# Fitting a minibinder to a bacterial nucleic acid-binding protein

How can one small protein complement exposed strand backbone, oily side chains and charges of both signs at once? That is the chemical problem posed by this site on the target, a nucleic acid-binding protein from Bacilli. Every structure and every effect on binding described here is computed, not measured.

Target sequence: MKWSLNELGQIGSTPFHFEEVVNVADSIVKRNSEITAISPAQVSGFFVVDSLGLLGSFKVSVRVTLPSTRSLKLVEVPLDFEVSEYYVSHRTRDLSRFDANDVVIILEDDILDLNQAVEDNILLQIPTRILTAEEEASADLPQGKGWEVSEDGRNNQKQKDKDTIDPRLAKLKDFFDKKN

Starting binder, 94 residues: GKYFGNLYIRFSDGSIVYPNPEIFYPLILELPEDYRILARKFFGSKDRKIQIDFALLMVKIYEILEEEKDEEKVKRKVKRRIMKFLDELERREQ

Here is the predicted structure of the unmutated complex.
């Protein structure tokens, strides 16, 4: 389901209601390889134009299957959440009307793709910690595909490793450095 | 401190990352006020459960860096991921 920003801009202050079943299974697994299964997403809500622009407000209900962050056993995670976001043209240069509480999505081709919006929000909503019921009481450290969390042992190498900034962290730090 | 407890992340390529909440301090200033309060409460915590969860957050942020190359998109995605993480921590204290 796709709309141009021009079409949605004609809605005005009367909400445009929708209810859709969105299937993102084929696309989402390419973006997060830990996802092994995902249900169709039940999506309902509205678009409206307010004083800030085009607002989408909708609820998503979906079940996502991922490995536990402890044991890698597969867990089906129910996600029920609300989305509230403004959609702006890729030509927009001034976003100063929005404050820190506003979620603003720049539409690179001025097309709102509901499947893409739902998929993006599902990926955001995946919990940081995913556990089975048995694992809630465990003291085990987390792991996943291609990574594990460990605790430093007694090792003289620890101090050298701690003083060296990992290139991935250095890259992240550079992104937050606002100097030109 | 600069590093979050005695935890580290080992990736399959053999690389090691030490979680460091100070990297996010400039971004935290851009968060809504309620989230700035939560960030001050949780980032740098001596609570081991929170330190473990922060290591998990670092993994999720690394996944964003691998997926997205555009600087502004990375910053927005990391901001939203941090806000979700702070919500998760707050709920667990209930």

Substitutions always refer to the binder. Each design is made from, and compared with, the running best, initially the starting binder.

## 1. L56V

Q: What does L56V, in the third helix, do?

A: The predicted effect is negative. Binder L56 nestles among target T69, T128, R129, P142 and W147. The shorter valine may fill this space less well, although the variant's placement is too uncertain to confirm that.

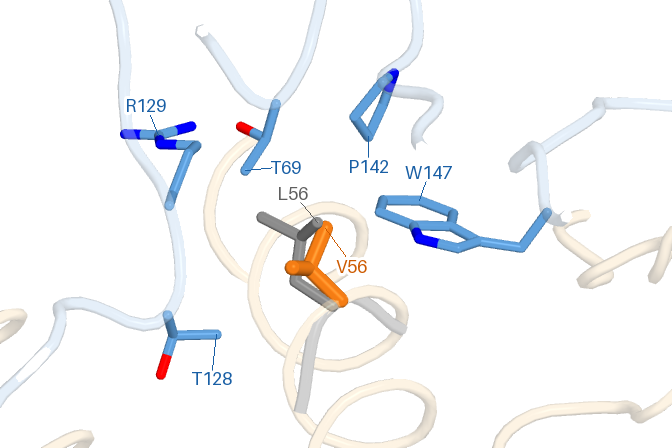
L56V with target T69, T128, R129, P142 and W147; close-ups show the old side chain gray, the new one orange and target residues blue. These views use one predicted model apiece and draw its polar contacts as dashes; the description keeps to bonds found in a majority of the models.

## 2. P32Q and V78R

Q: How do P32Q, in a loop, and V78R, in the fourth helix, fare together?

A: The calculation strongly disfavors them and cannot place the binder reliably. Binder P32 originally rests on target A100 and N101, and binder V78 on target F176. Loosening the loop or putting charge into a nonpolar contact could each be responsible.

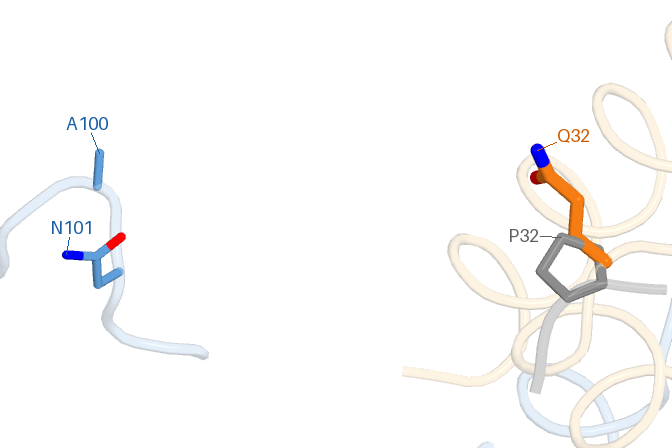
P32Q beside target A100 and N101.

## 3. R48V

Q: What follows from R48V, in the third helix?

A: The modelled interface deteriorates sharply. Binder R48 forms a salt bridge with target E151, which valine cannot make. That pairing probably matters, though no dependable structure of the variant complex emerges.

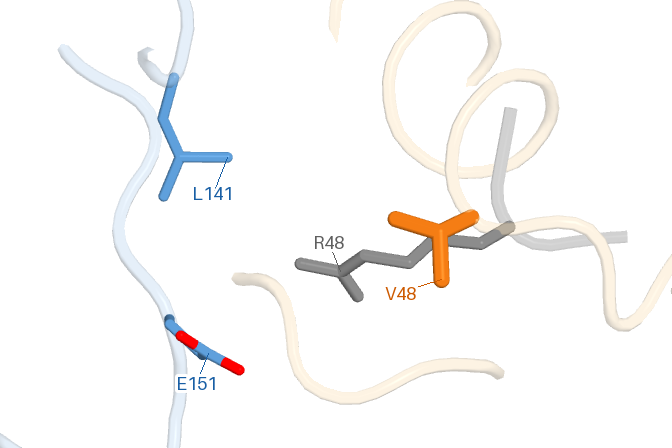
R48V with target L141 and E151.

## 4. V59R

Q: How does the third helix take V59R?

A: The substitution is computed to be unfavorable. Arginine still touches target W147, as valine does, and binder I9 and D53 gain contacts with target W147 and R129, respectively. However, binder K60 loses its salt bridge to target E34, perhaps disturbed by the new positive charge next door.

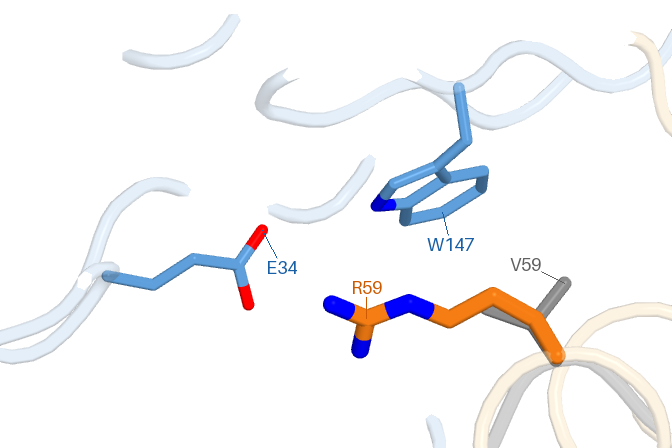
V59R with target E34 and W147.

## 5. E88S

Q: What is the effect of E88S, in the fourth helix?

A: It is disfavored by the calculation. Binder E88 lies against target P127 and hydrogen-bonds to both backbone and side chain of target T128. Serine keeps no lasting contact, presumably because its hydroxyl cannot reach as far.

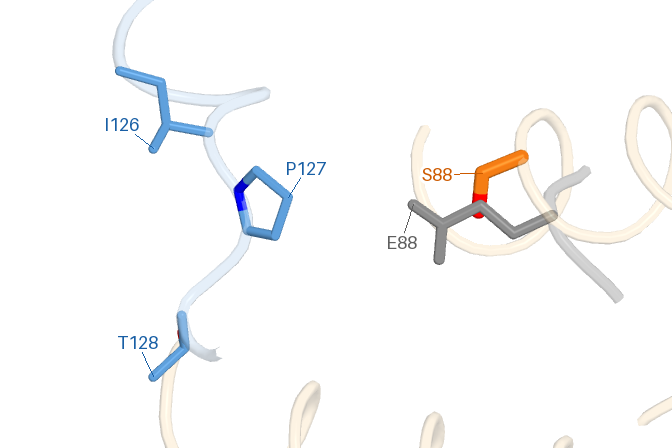
E88S with target I126, P127 and T128.

## 6. E30L and R80V

Q: What happens with E30L in the first helix and R80V in the fourth?

A: The modelled interface deteriorates. Binder R80 pairs with target E85, hydrogen-bonds to target N121 and lies along target V103 and L124. Valine loses all of this, and the binder shifts. Binder position 30 only grazes the target before and after, making R80V the likelier, though unproven, cause.

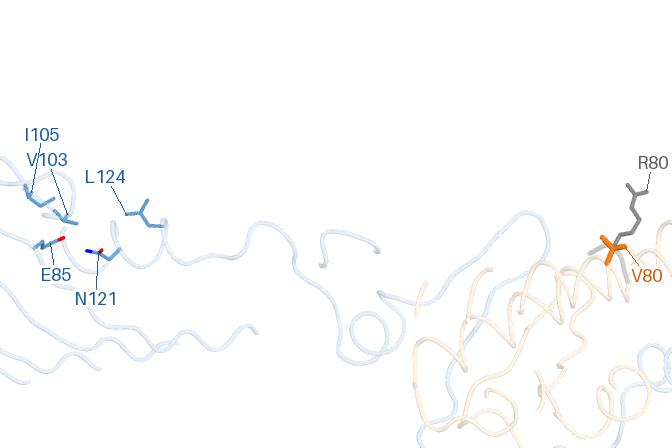
R80V with target E85, V103, I105, N121 and L124.

## 7. E67S and R80E

Q: What about E67S, in the third helix, combined with R80E?

A: The pair has a negative predicted effect. Binder E67 loses its salt bridge to target R31, and glutamate at binder position 80 retains none of arginine's contacts, plausibly because target E85 repels it. A new bridge between binder R48 and target D140 does not compensate.

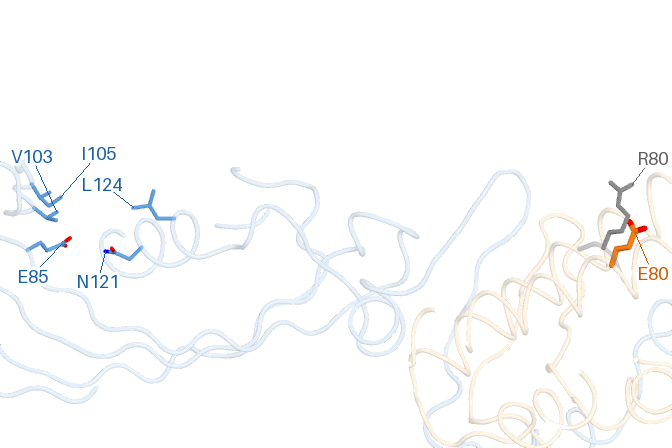
R80E with target E85, V103, I105, N121 and L124.

## 8. P26L

Q: How does P26L, in the first helix, compare?

A: The calculation disfavors it. Proline touches target F176, whereas leucine meets target K173 and D177. Binder E22 gains a salt bridge to target K173, but binder K60 and R81 lose polar links to target E34 and T128, respectively. These distant losses may outweigh the local gains.

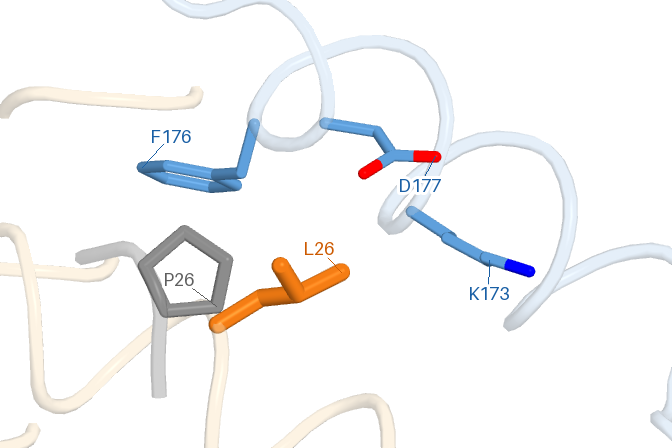
P26L with target K173, F176 and D177.

## 9. L56Q and V59Y

Q: What results from L56Q and V59Y, a helical turn apart?

A: The design is computed to be highly unfavorable, and its binding geometry is unresolved. Both original side chains touch target W147. A polar amide and a bulky ring may suit this nonpolar contact poorly, but their effects cannot be separated.

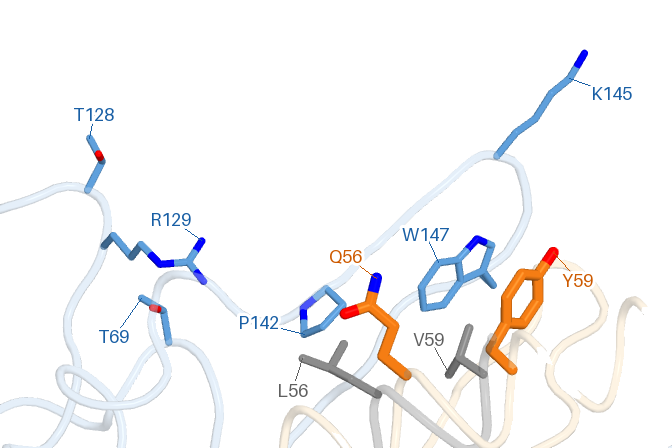
L56Q and V59Y with target T69, T128, R129, P142, K145 and W147.

## 10. K60Q and K84I

Q: How do K60Q and K84I, in the third and fourth helices, fare?

A: Their predicted effect is negative. Binder K60 pairs with target E34, and binder K84 leans on target Q125. Neither replacement holds a contact, and the binder moves. Lysine's charge or reach may matter at either position.

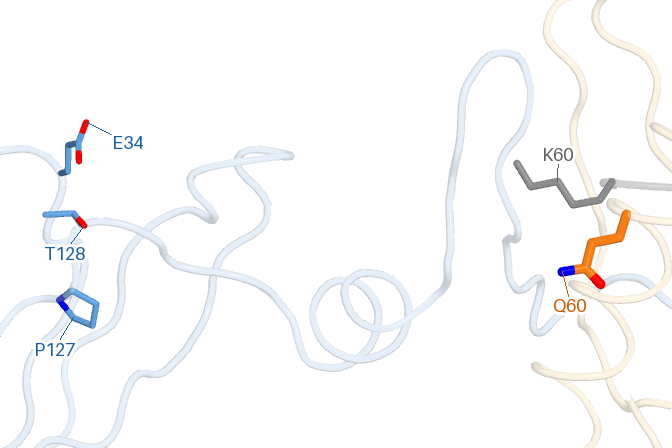
K60Q with target E34, P127 and T128.

## 11. Y62F and D70N

Q: What do Y62F, in the third helix, and D70N, in the following loop, do?

A: The modelled interface improves, and both substitutions enter the running best. Binder Y62 touches target R168; phenylalanine keeps that contact and adds target L172. Dropping the hydroxyl may suit this nonpolar neighbor. Binder position 70 stays free of steady contacts, but an indirect contribution remains possible.

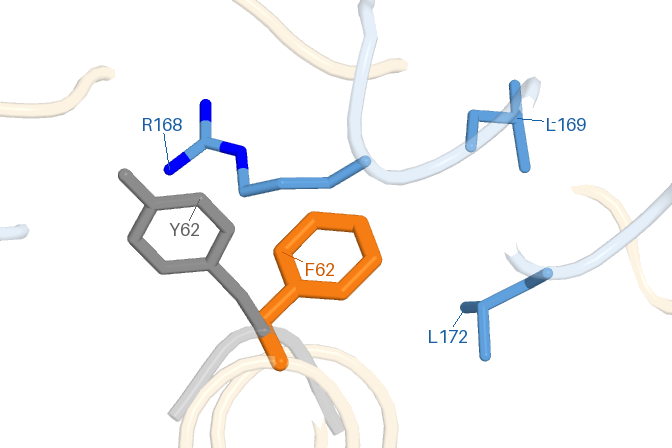
Y62F with target R168, L169 and L172.

## 12. R76V

Q: What is the result of R76V, in the fourth helix?

A: It is favored by the calculation and carried forward. In the preceding running best, binder R76 only brushes target L95 and V104, and valine makes no persistent contact. There is little to lose, but the contacts do not explain the gain.

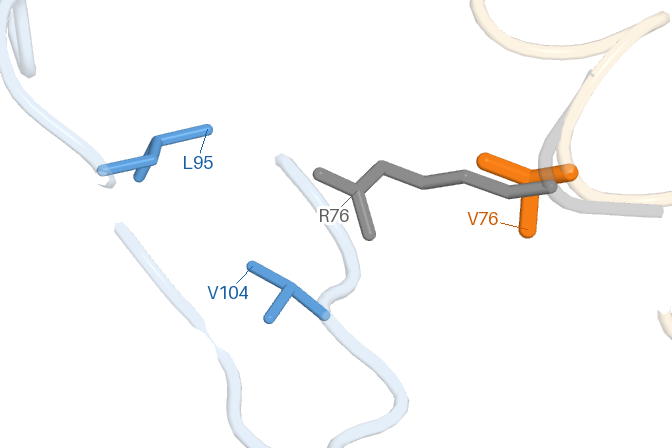
R76V with target L95 and V104.

## 13. Y8R and I9L

Q: How does the design respond to Y8R and I9L, in the first strand?

A: The predicted effect is positive, so both join the running best. Arginine preserves tyrosine's backbone pairing and packing with target S150, adds a hydrogen bond to that serine, and contacts target D152, whose negative charge may suit it. Binder position 9 only skims target W147, E148 and V149 in either form. The contacts point to Y8R, but no design isolates it.

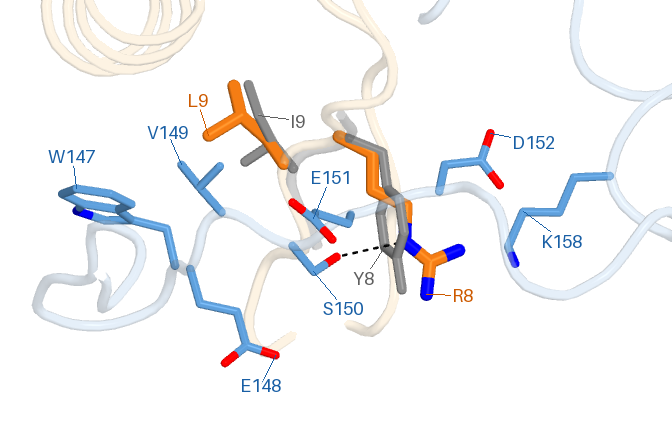
Y8R and I9L with target W147 through D152 and K158.

## 14. N6G and R10K

Q: What comes of N6G, in a loop, and R10K, in the first strand?

A: The modelled interface is essentially unchanged, and the running best stands. Binder positions 6 and 10 keep their backbone hydrogen bonds to target D152 and E148, respectively. Such bonds need no particular side chain, which probably explains the tolerance.

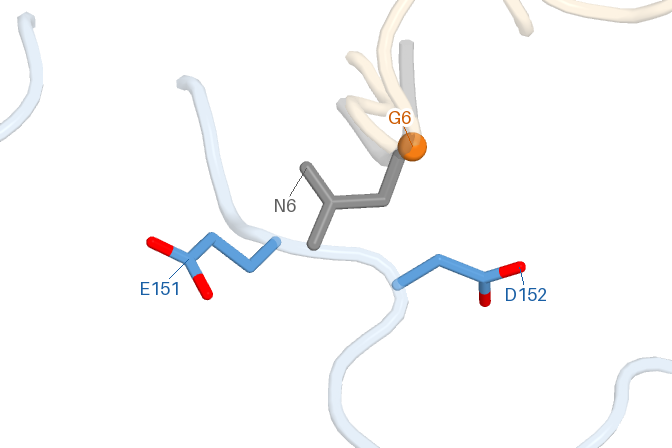
N6G with target E151 and D152.

## 15. L56V and E63Q

Q: What happens when L56V accompanies E63Q in the third helix?

A: The combination is computed to be unfavorable and is not kept. Valine retains target T128, P142 and W147 but loses target T69 and R129. E63Q removes a negative charge near target E34, and binder K60 and R10 gain salt bridges to target E34 and E148. Since L56V alone is also disfavored, lost packing is the likelier cause.

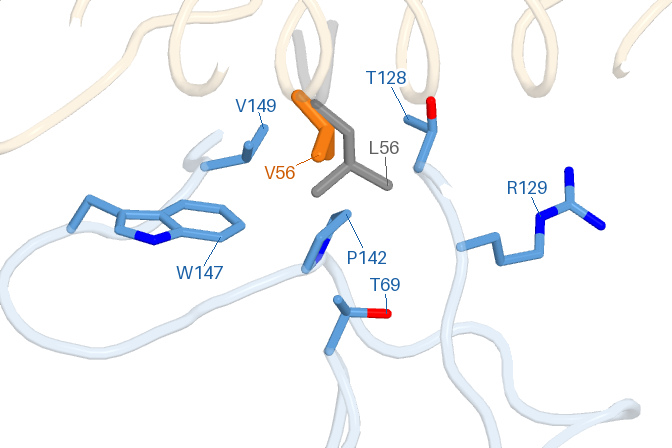
L56V with target T69, T128, R129, P142, W147 and V149.

## What this target wants

The best design is number 13, carrying Y8R, I9L, Y62F, D70N and R76V. The calculation strongly favors it over the start and models its interface with confidence.

Final sequence: GKYFGNLRLRFSDGSIVYPNPEIFYPLILELPEDYRILARKFFGSKDRKIQIDFALLMVKIFEILEEEKNEEKVKVKVKRRIMKFLDELERREQ

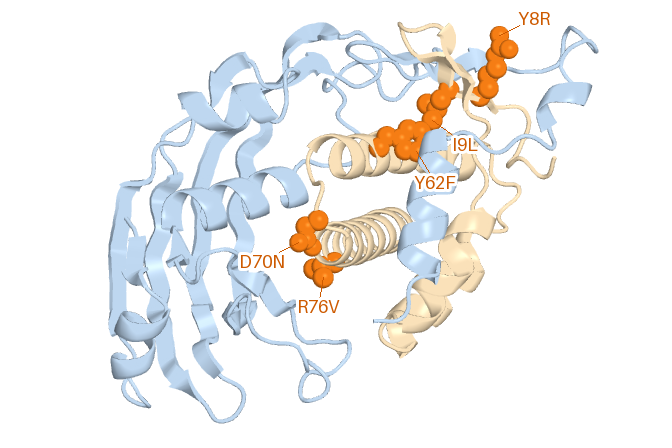
The final complex, with the target pale blue, the binder pale orange and side chains that differ from the start as orange spheres.

The predictions favor a binder strand paired with the target backbone from G146 to D152. Binder positions 6 and 10 tolerate the substitutions tried, while R8 with L9 is preferred to the starting pair.

They also favor fitted nonpolar side chains on the binder: L56 and V59 against target W147, F62 (tested alongside N70) beside target L172, and probably P26 and V78 near target F176. Around these, long charged side chains appear to carry the polar interface: binder R48 to target E151, binder R80 to target E85, and binder E88 to target T128.

The calculations argue against shortening binder L56, placing large polar groups at binder position 59, or removing well-paired charges. A charge with little contact, such as binder R76, can be replaced with a predicted gain.